# Shaping a minibinder against ribonuclease VapC

VapC is a bacterial ribonuclease, the toxin of a widespread family of toxin–antitoxin systems. The site considered here lies across several of its helices and their adjoining loops, and it mixes nonpolar side chains with charged ones.

Target sequence: MTLVDTTVWIDFFGGRATPETAALERMLLDGEDICVCGVIMTEVLQGICEDADYRRTRTRFNAFLYLPMDRQTYTRAAQLYRSLRKQGVTIRKLVNCMIAAVAIQNDIALLHNDRGFDPMEALCGLKTVRATDQD

Starting minibinder, 64 residues: MRKILRPLEEIISDPSLSERTKSMARAIAARIRALQRAGKTDKQIRHAVALDLLQLLVEVQEDQ

Folding the sequences together gives this model.
Amino acid sequence: MTLVDTTVWIDFFGGRATPETAALERMLLDGEDICVCGVIMTEVLQGICEDADYRRTRTRFNAFLYLPMDRQTYTRAAQLYRSLRKQGVTIRKLVNCMIAAVAIQNDIALLHNDRGFDPMEALCGLKTVRATDQD
Amino acid sequence: MRKILRPLEEIISDPSLSERTKSMARAIAARIRALQRAGKTDKQIRHAVALDLLQLLVEVQEDQ
């Protein structure tokens, strides 16, 4: 089971070829379990201007495993932020703490293309997928 | 591409799925074979069909 971050979804739906989109495409075609959560869906969908594209993309997310975000998810995210700040690391995007909390709470890896997750991998036990695909 | 073609054949043969869904699966399988004949790599084929496969998975869920 892999949680796929907003940055990878945007590149995937945009048709871009990156190591991360190639990993997602392989997971999809191999029938591996692909997960999303609410803030990821919101970040992807809010950027879509055309109504037909919005509805099509929204429906496509139905093919994936939805990981709910509950009270514990949000308090874990807050504690991730606080813990990193005490170690001298300020996370720029609070949403990244929420996404990391979902992954940690479910003990699954995150596929991402956002260096903002690096401190949580290094210091907080966030697991990540290594995309090794080359052009 | 054997990994993706087997699930497509299972969908095509499943009597519980709609003819629309089976037709989509046949179209994807035909596209994969055409790309193989054109000498495309597995990576190129995955990139070309990934969104179509995702749409097929949505249709399979809607049939259930």
């Amino acid at each position: 089971m892999t949680l796929v971050d907003t940055t990878v979804w945007i590149d995937f739906f945009g048709g871009r070829a990156t190591p991360e989109t190639a990993a997602l495409e392989r997971m999809l075609l191999d029938g591996e379990d692909i997960c999303v959560c609410g803030v990821i869906m919101t970040e992807v969908l809010q950027g879509i201007c055309e109504d037909a594209d919005y509805r099509r993309t929204r429906t496509r997310f139905n093919a994936f495993l939805y990981l709910p975000m509950d009270r514990q998810t949000y308090t874990r995210a807050a504690q991730l932020y606080r813990s990193l700040r005490k170690q001298g690391v300020t996370i720029r995007k609070l949403v990244n703490c929420m996404i990391a909390a979902v992954a940690i709470q479910n003990d699954i890896a995150l596929l991402h293309n956002d260096r903002g997750f690096d401190p949580m991998e290094a210091l907080c036990g966030l697991k990540t997928v290594r995309a090794t695909d080359q052009d | 591409m054997r990994k993706i073609l087997r699930p497509l054949e299972e969908i095509i043969s499943d009597p519980s799925l709609s003819e629309r869904t089976k037709s989509m699966a046949r179209a994807i399988a035909a596209r994969i074979r055409a790309l193989q004949r054109a000498g495309k790599t597995d990576k190129q084929i995955r990139h070309a069909v990934a969104l179509d496969l995702l749409q097929l998975l949505v249709e399979v869920q809607e049939d259930q």

All structures and binding outcomes here came from prediction, and none was measured. Each candidate carried one mutation and was compared with the template, meaning the best design up to that point.

## Along the binder's third helix

The first candidate carried K43→Y, at a lysine that only grazed target A22. Within the binder, this change sharply decreased predicted affinity. The candidate could not be placed reliably on the target, so contacts offered no explanation. A rigid aromatic ring may have been a poor substitute for a flexible, positive side chain.

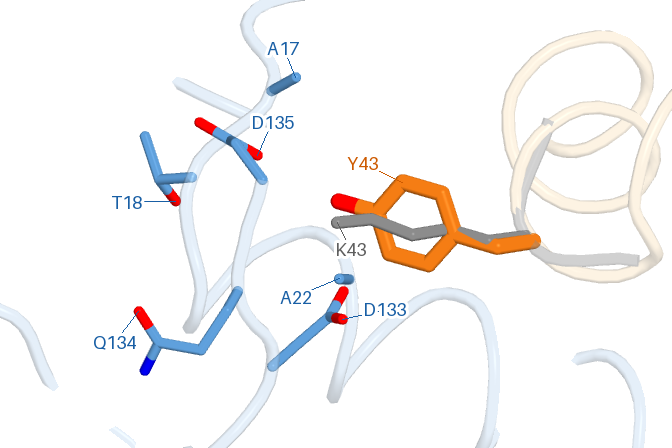
K43→Y laid onto the template's pose near target A22 and D133, with the old side chain in gray, the new one in orange and target residues in blue. These views use one predicted model apiece and draw its polar contacts as dashes; the text counts only contacts that most of the models share.

L54→S replaced a leucine that rested against target F12, R60 and F64. Binding was expected to fall far below that of the template. No dependable binding arrangement emerged, probably because a small, polar serine could not cover this largely hydrophobic patch.

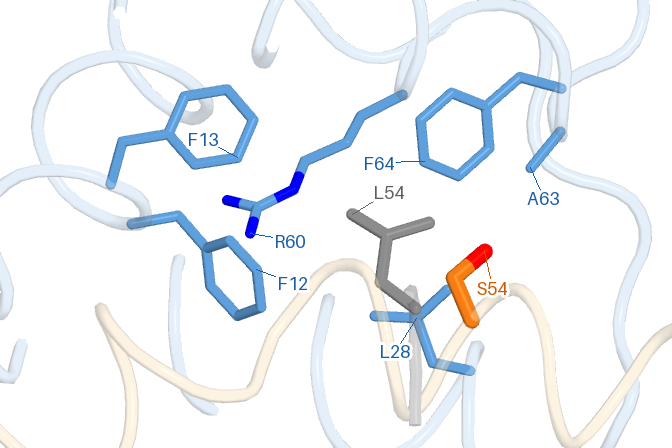
L54→S among target F12, L28, R60 and F64.

E62→F altered a glutamate in marginal contact with target T59. In silico, affinity declined steeply. The binder's placement became uncertain, leaving the cause open, although the mutation both removed a charge and put a greasy ring at a probably exposed position.

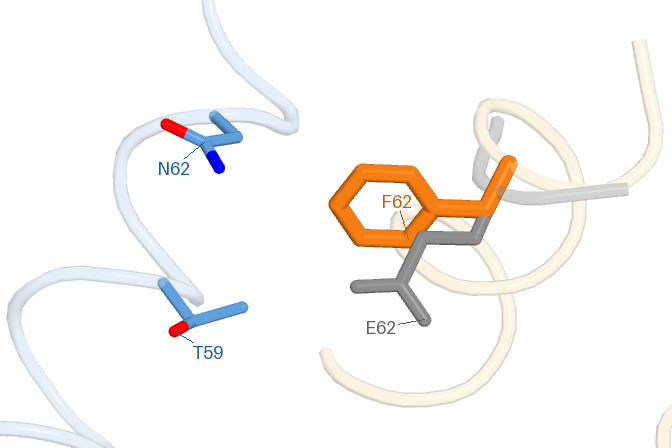
E62→F laid onto the template's pose beside target T59 and N62.

K43→R returned to the lysine beside target A22. Adding it was predicted to make little difference to binding. The arginine formed a salt bridge with target D133 and a hydrogen bond to that residue's backbone, and it also contacted target D135. Meanwhile, binder H47 stopped packing against target G15. Keeping the positive charge may explain why arginine was tolerated where tyrosine was not, but the template retained lysine.

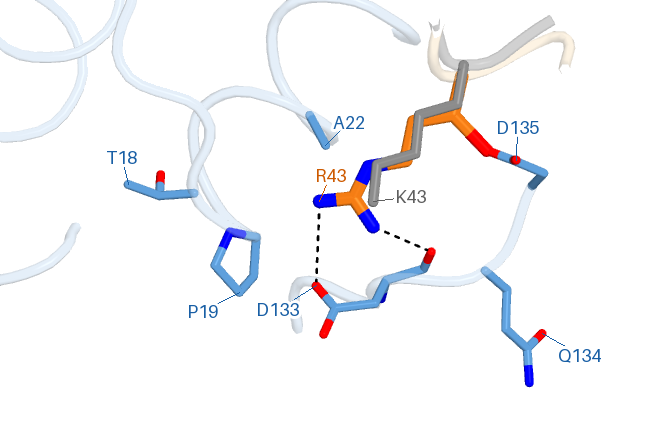
K43→R near target A22, D133 and D135.

E62→M again replaced the glutamate that skimmed target T59. For this candidate, computed affinity dropped greatly, and the model settled on no trustworthy complex. Since flexible methionine fared like rigid phenylalanine, lost charge or polarity seemed a likelier cause than shape.

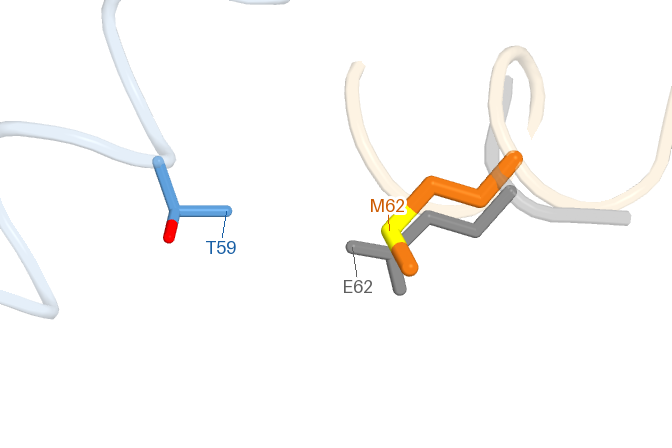
E62→M laid onto the template's pose beside target T59.

## The surfaces around target L29 and R60

In the binder's first helix, K3→T changed a lysine that lightly brushed target L29 and D30. The change greatly decreased modelled affinity. The binder adopted a different pose, with the threonine just reaching target D135. Attraction between the lysine and target D30 may have helped to orient the template.

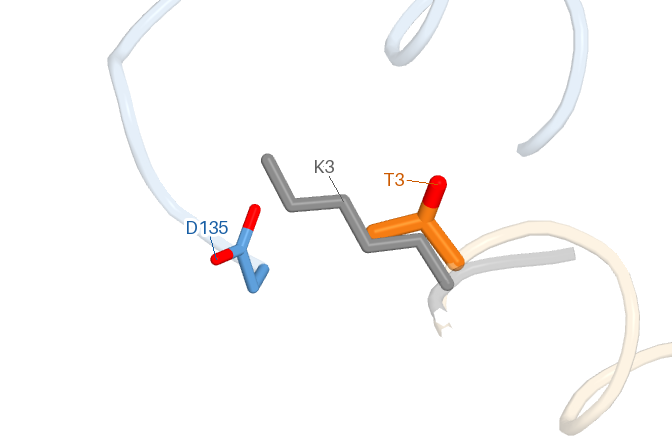
K3→T near target D135, with the template laid onto the candidate's pose.

Back in the third helix, Q55→D replaced a glutamine that scarcely met target R60. With this mutation, binding was expected to increase. The aspartate formed a salt bridge with that arginine, suggesting that a complementary charge had turned a glancing contact into a useful one. This candidate became the template.

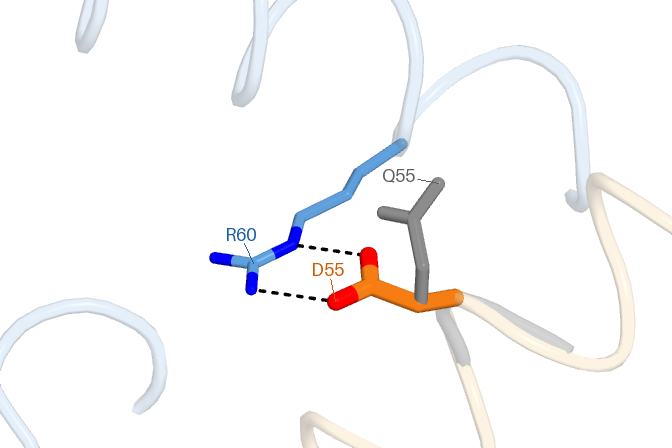
Q55→D beside target R60.

I4→T changed a first-helix isoleucine that lay against target L29. In silico, affinity declined relative to the new template. Threonine still touched that leucine, but binder L53 lost its contact with target L28, and binder Q61 lost its hydrogen bond to the backbone of target N62. In this template, the smaller residue may have let the third helix shift.

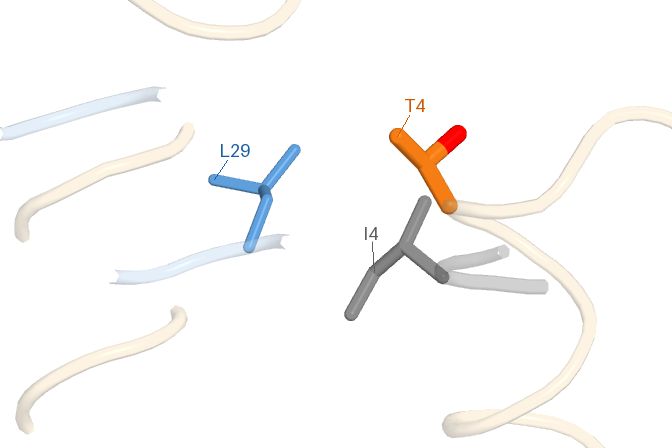
I4→T beside target L29.

L53→Y replaced a leucine seated on target L28 and L29. Adding it was predicted to make binding tighter. Tyrosine kept the same partners, so the contacts alone did not explain the gain, though its broad ring may have covered them more fully. The mutation joined Q55→D in the template.

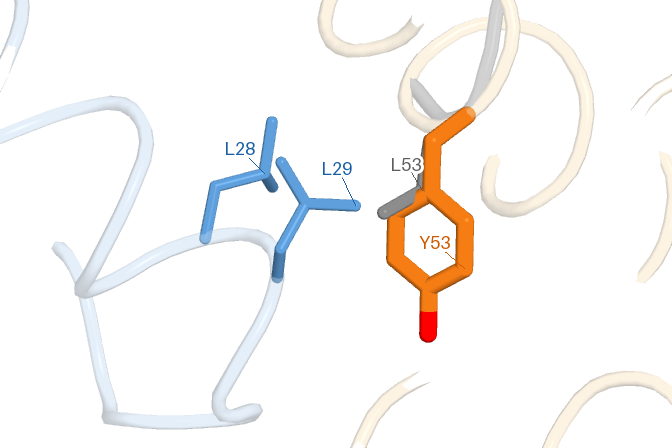
L53→Y against target L28 and L29.

D55→G removed the aspartate paired with target R60. For this candidate, predicted affinity fell sharply. Glycine made no lasting contact with the target, and binder V58 parted from target T59. The missing salt bridge was the likely cause, perhaps compounded by glycine's tendency to destabilize helices.

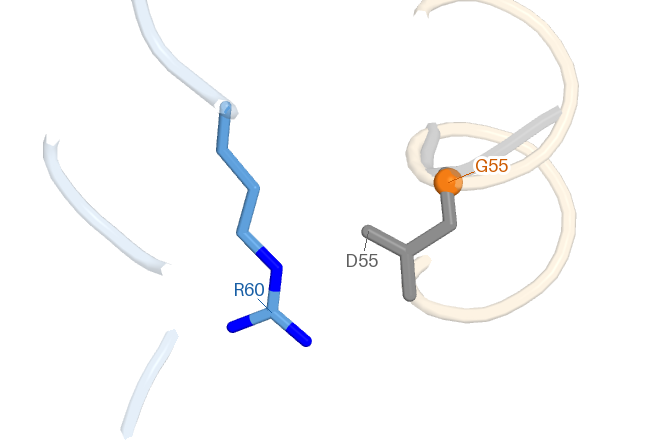
D55→G beside target R60.

I4→T was then applied again to the isoleucine on target L29, now in a template containing Y53. This time the change increased predicted affinity. Threonine kept the packing and added a hydrogen bond to the backbone of target L29, while binder K3 settled against target D30.

The two templates that received I4→T differed only at position 53, so the effect of threonine depended on that residue. Both positions touched target L29, and tyrosine may have seated the binder so that the hydrogen bond could form. The mutation was carried forward.

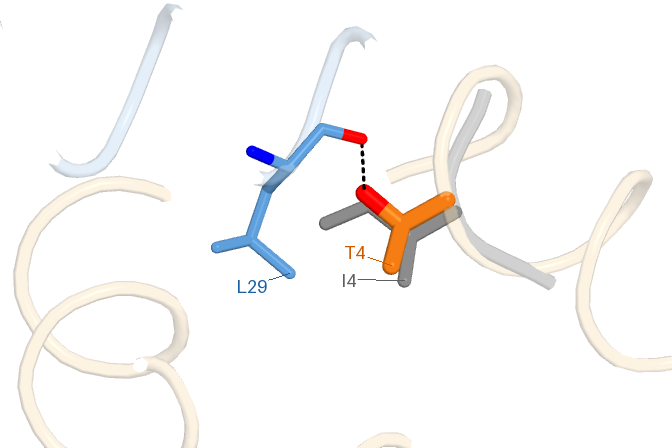
I4→T and its target neighbor L29.

D55→E lengthened the acidic side chain that bridged to target R60. Binding was expected to stay roughly level with the template. Glutamate preserved the salt bridge, although binder L51 lost contact with the same arginine. Charge apparently mattered more here than reach, and aspartate stayed in the template.

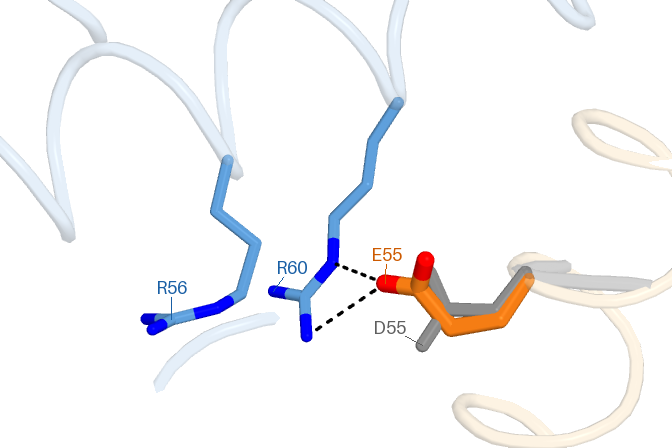
D55→E near target R56 and R60.

## The hydrophobic patch and its borders

V58→L enlarged a valine that leaned on target T59 and R60. In silico, affinity was about on par with the template. Leucine kept those neighbors and also reached target N62 and A63. These extra contacts may have been too peripheral to add much, and valine was retained.

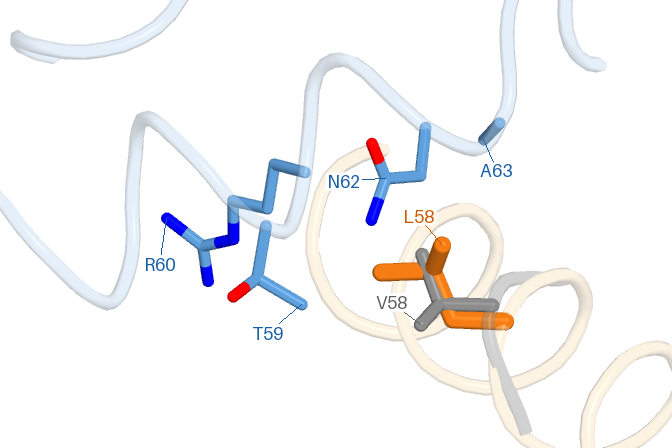
V58→L near target T59, R60, N62 and A63.

L54→F put an aromatic ring in place of the leucine nestled against target F12, R60 and F64. Adding it was predicted to make binding much weaker. The ring kept those partners and also touched target F13, L28 and A63, while binder L51 lost contact with target R60. The additional contacts probably reflected crowding in a space better sized for leucine.

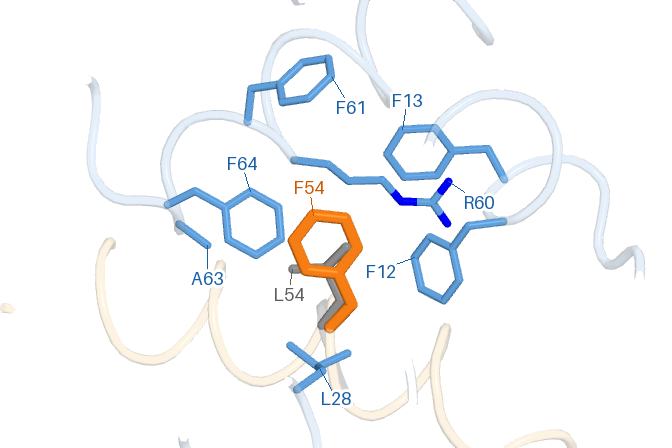
L54→F among target F12, F13, L28, R60, A63 and F64.

L54→I exchanged the same leucine, still on target F12, R60 and F64, for its isomer. For this candidate, computed affinity held roughly steady. Isoleucine added target L28 to those contacts, and binder V58 reached target A63. However, binder H47 lost its hydrogen bond to target G15 and its contact with target A17. Taken with serine and phenylalanine, the result suggested a need for a medium-sized hydrophobic residue. Leucine remained in place.

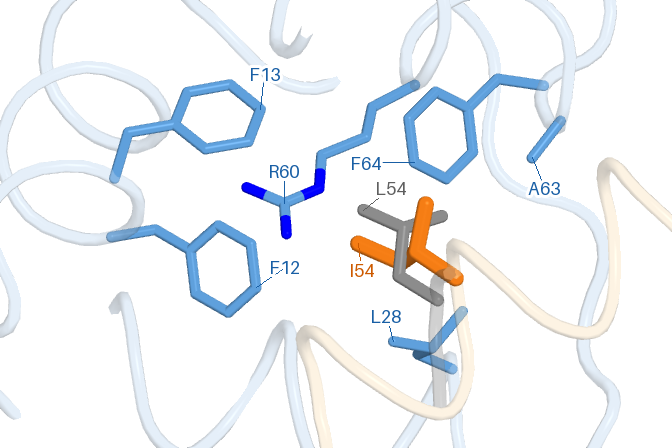
L54→I among target F12, L28, R60 and F64.

H47→Y replaced a histidine that lay against target A17 and E25 and formed hydrogen bonds with that glutamate and the backbone of target G15. The change did not appreciably alter predicted affinity. Tyrosine kept the backbone bond and the packing against target E25, but not the histidine's other contacts, and binder L51 left target R60. Either polar ring seemed able to serve, and the template kept histidine.

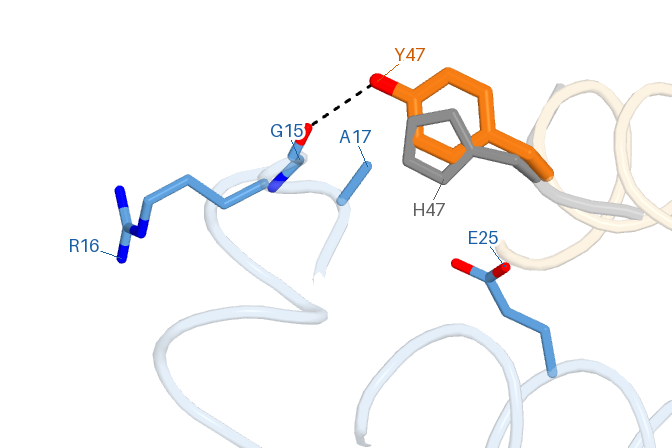
H47→Y near target G15, A17 and E25.

## The interface as a whole

The best design was I4→T + L53→Y + Q55→D. It was predicted to bind far better than the starting minibinder, and its interface was modelled with confidence.

Final sequence: MRKTLRPLEEIISDPSLSERTKSMARAIAARIRALQRAGKTDKQIRHAVALDYLDLLVEVQEDQ

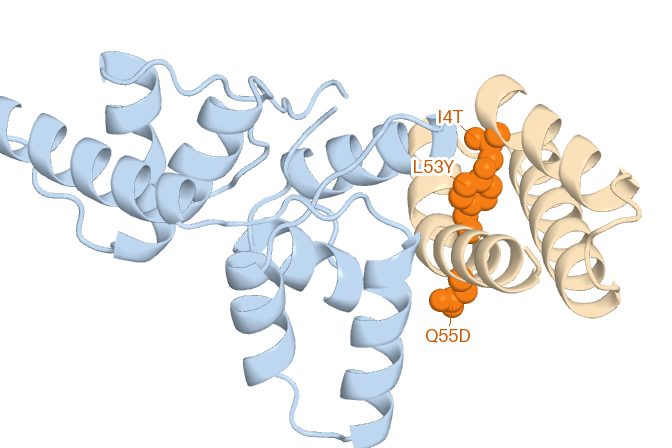
The final complex, with VapC in pale blue, the binder in pale orange and the side chains of I4→T + L53→Y + Q55→D as orange spheres.

The predictions favored a binder whose third helix laid A50, L51 and L54 over the target's aromatic patch of F12, F13 and F64. Binder position 54 needed a medium aliphatic side chain, either leucine or isoleucine, and position 55 did best with an acid facing target R60. Around target L29, the preferred pair was tyrosine at binder position 53 and threonine at position 4, with binder R46 packing nearby. At the borders, binder position 47 accepted histidine or tyrosine, position 58 accepted valine or leucine, and Q61 bonded to the target's backbone.

In the binder, the predictions disfavored serine or phenylalanine at 54, glycine at 55, and threonine at 4 without tyrosine at 53. They also favored keeping the charges of binder K3, K43 and E62, where every uncharged replacement tried was costly, however lightly the original residue touched the target.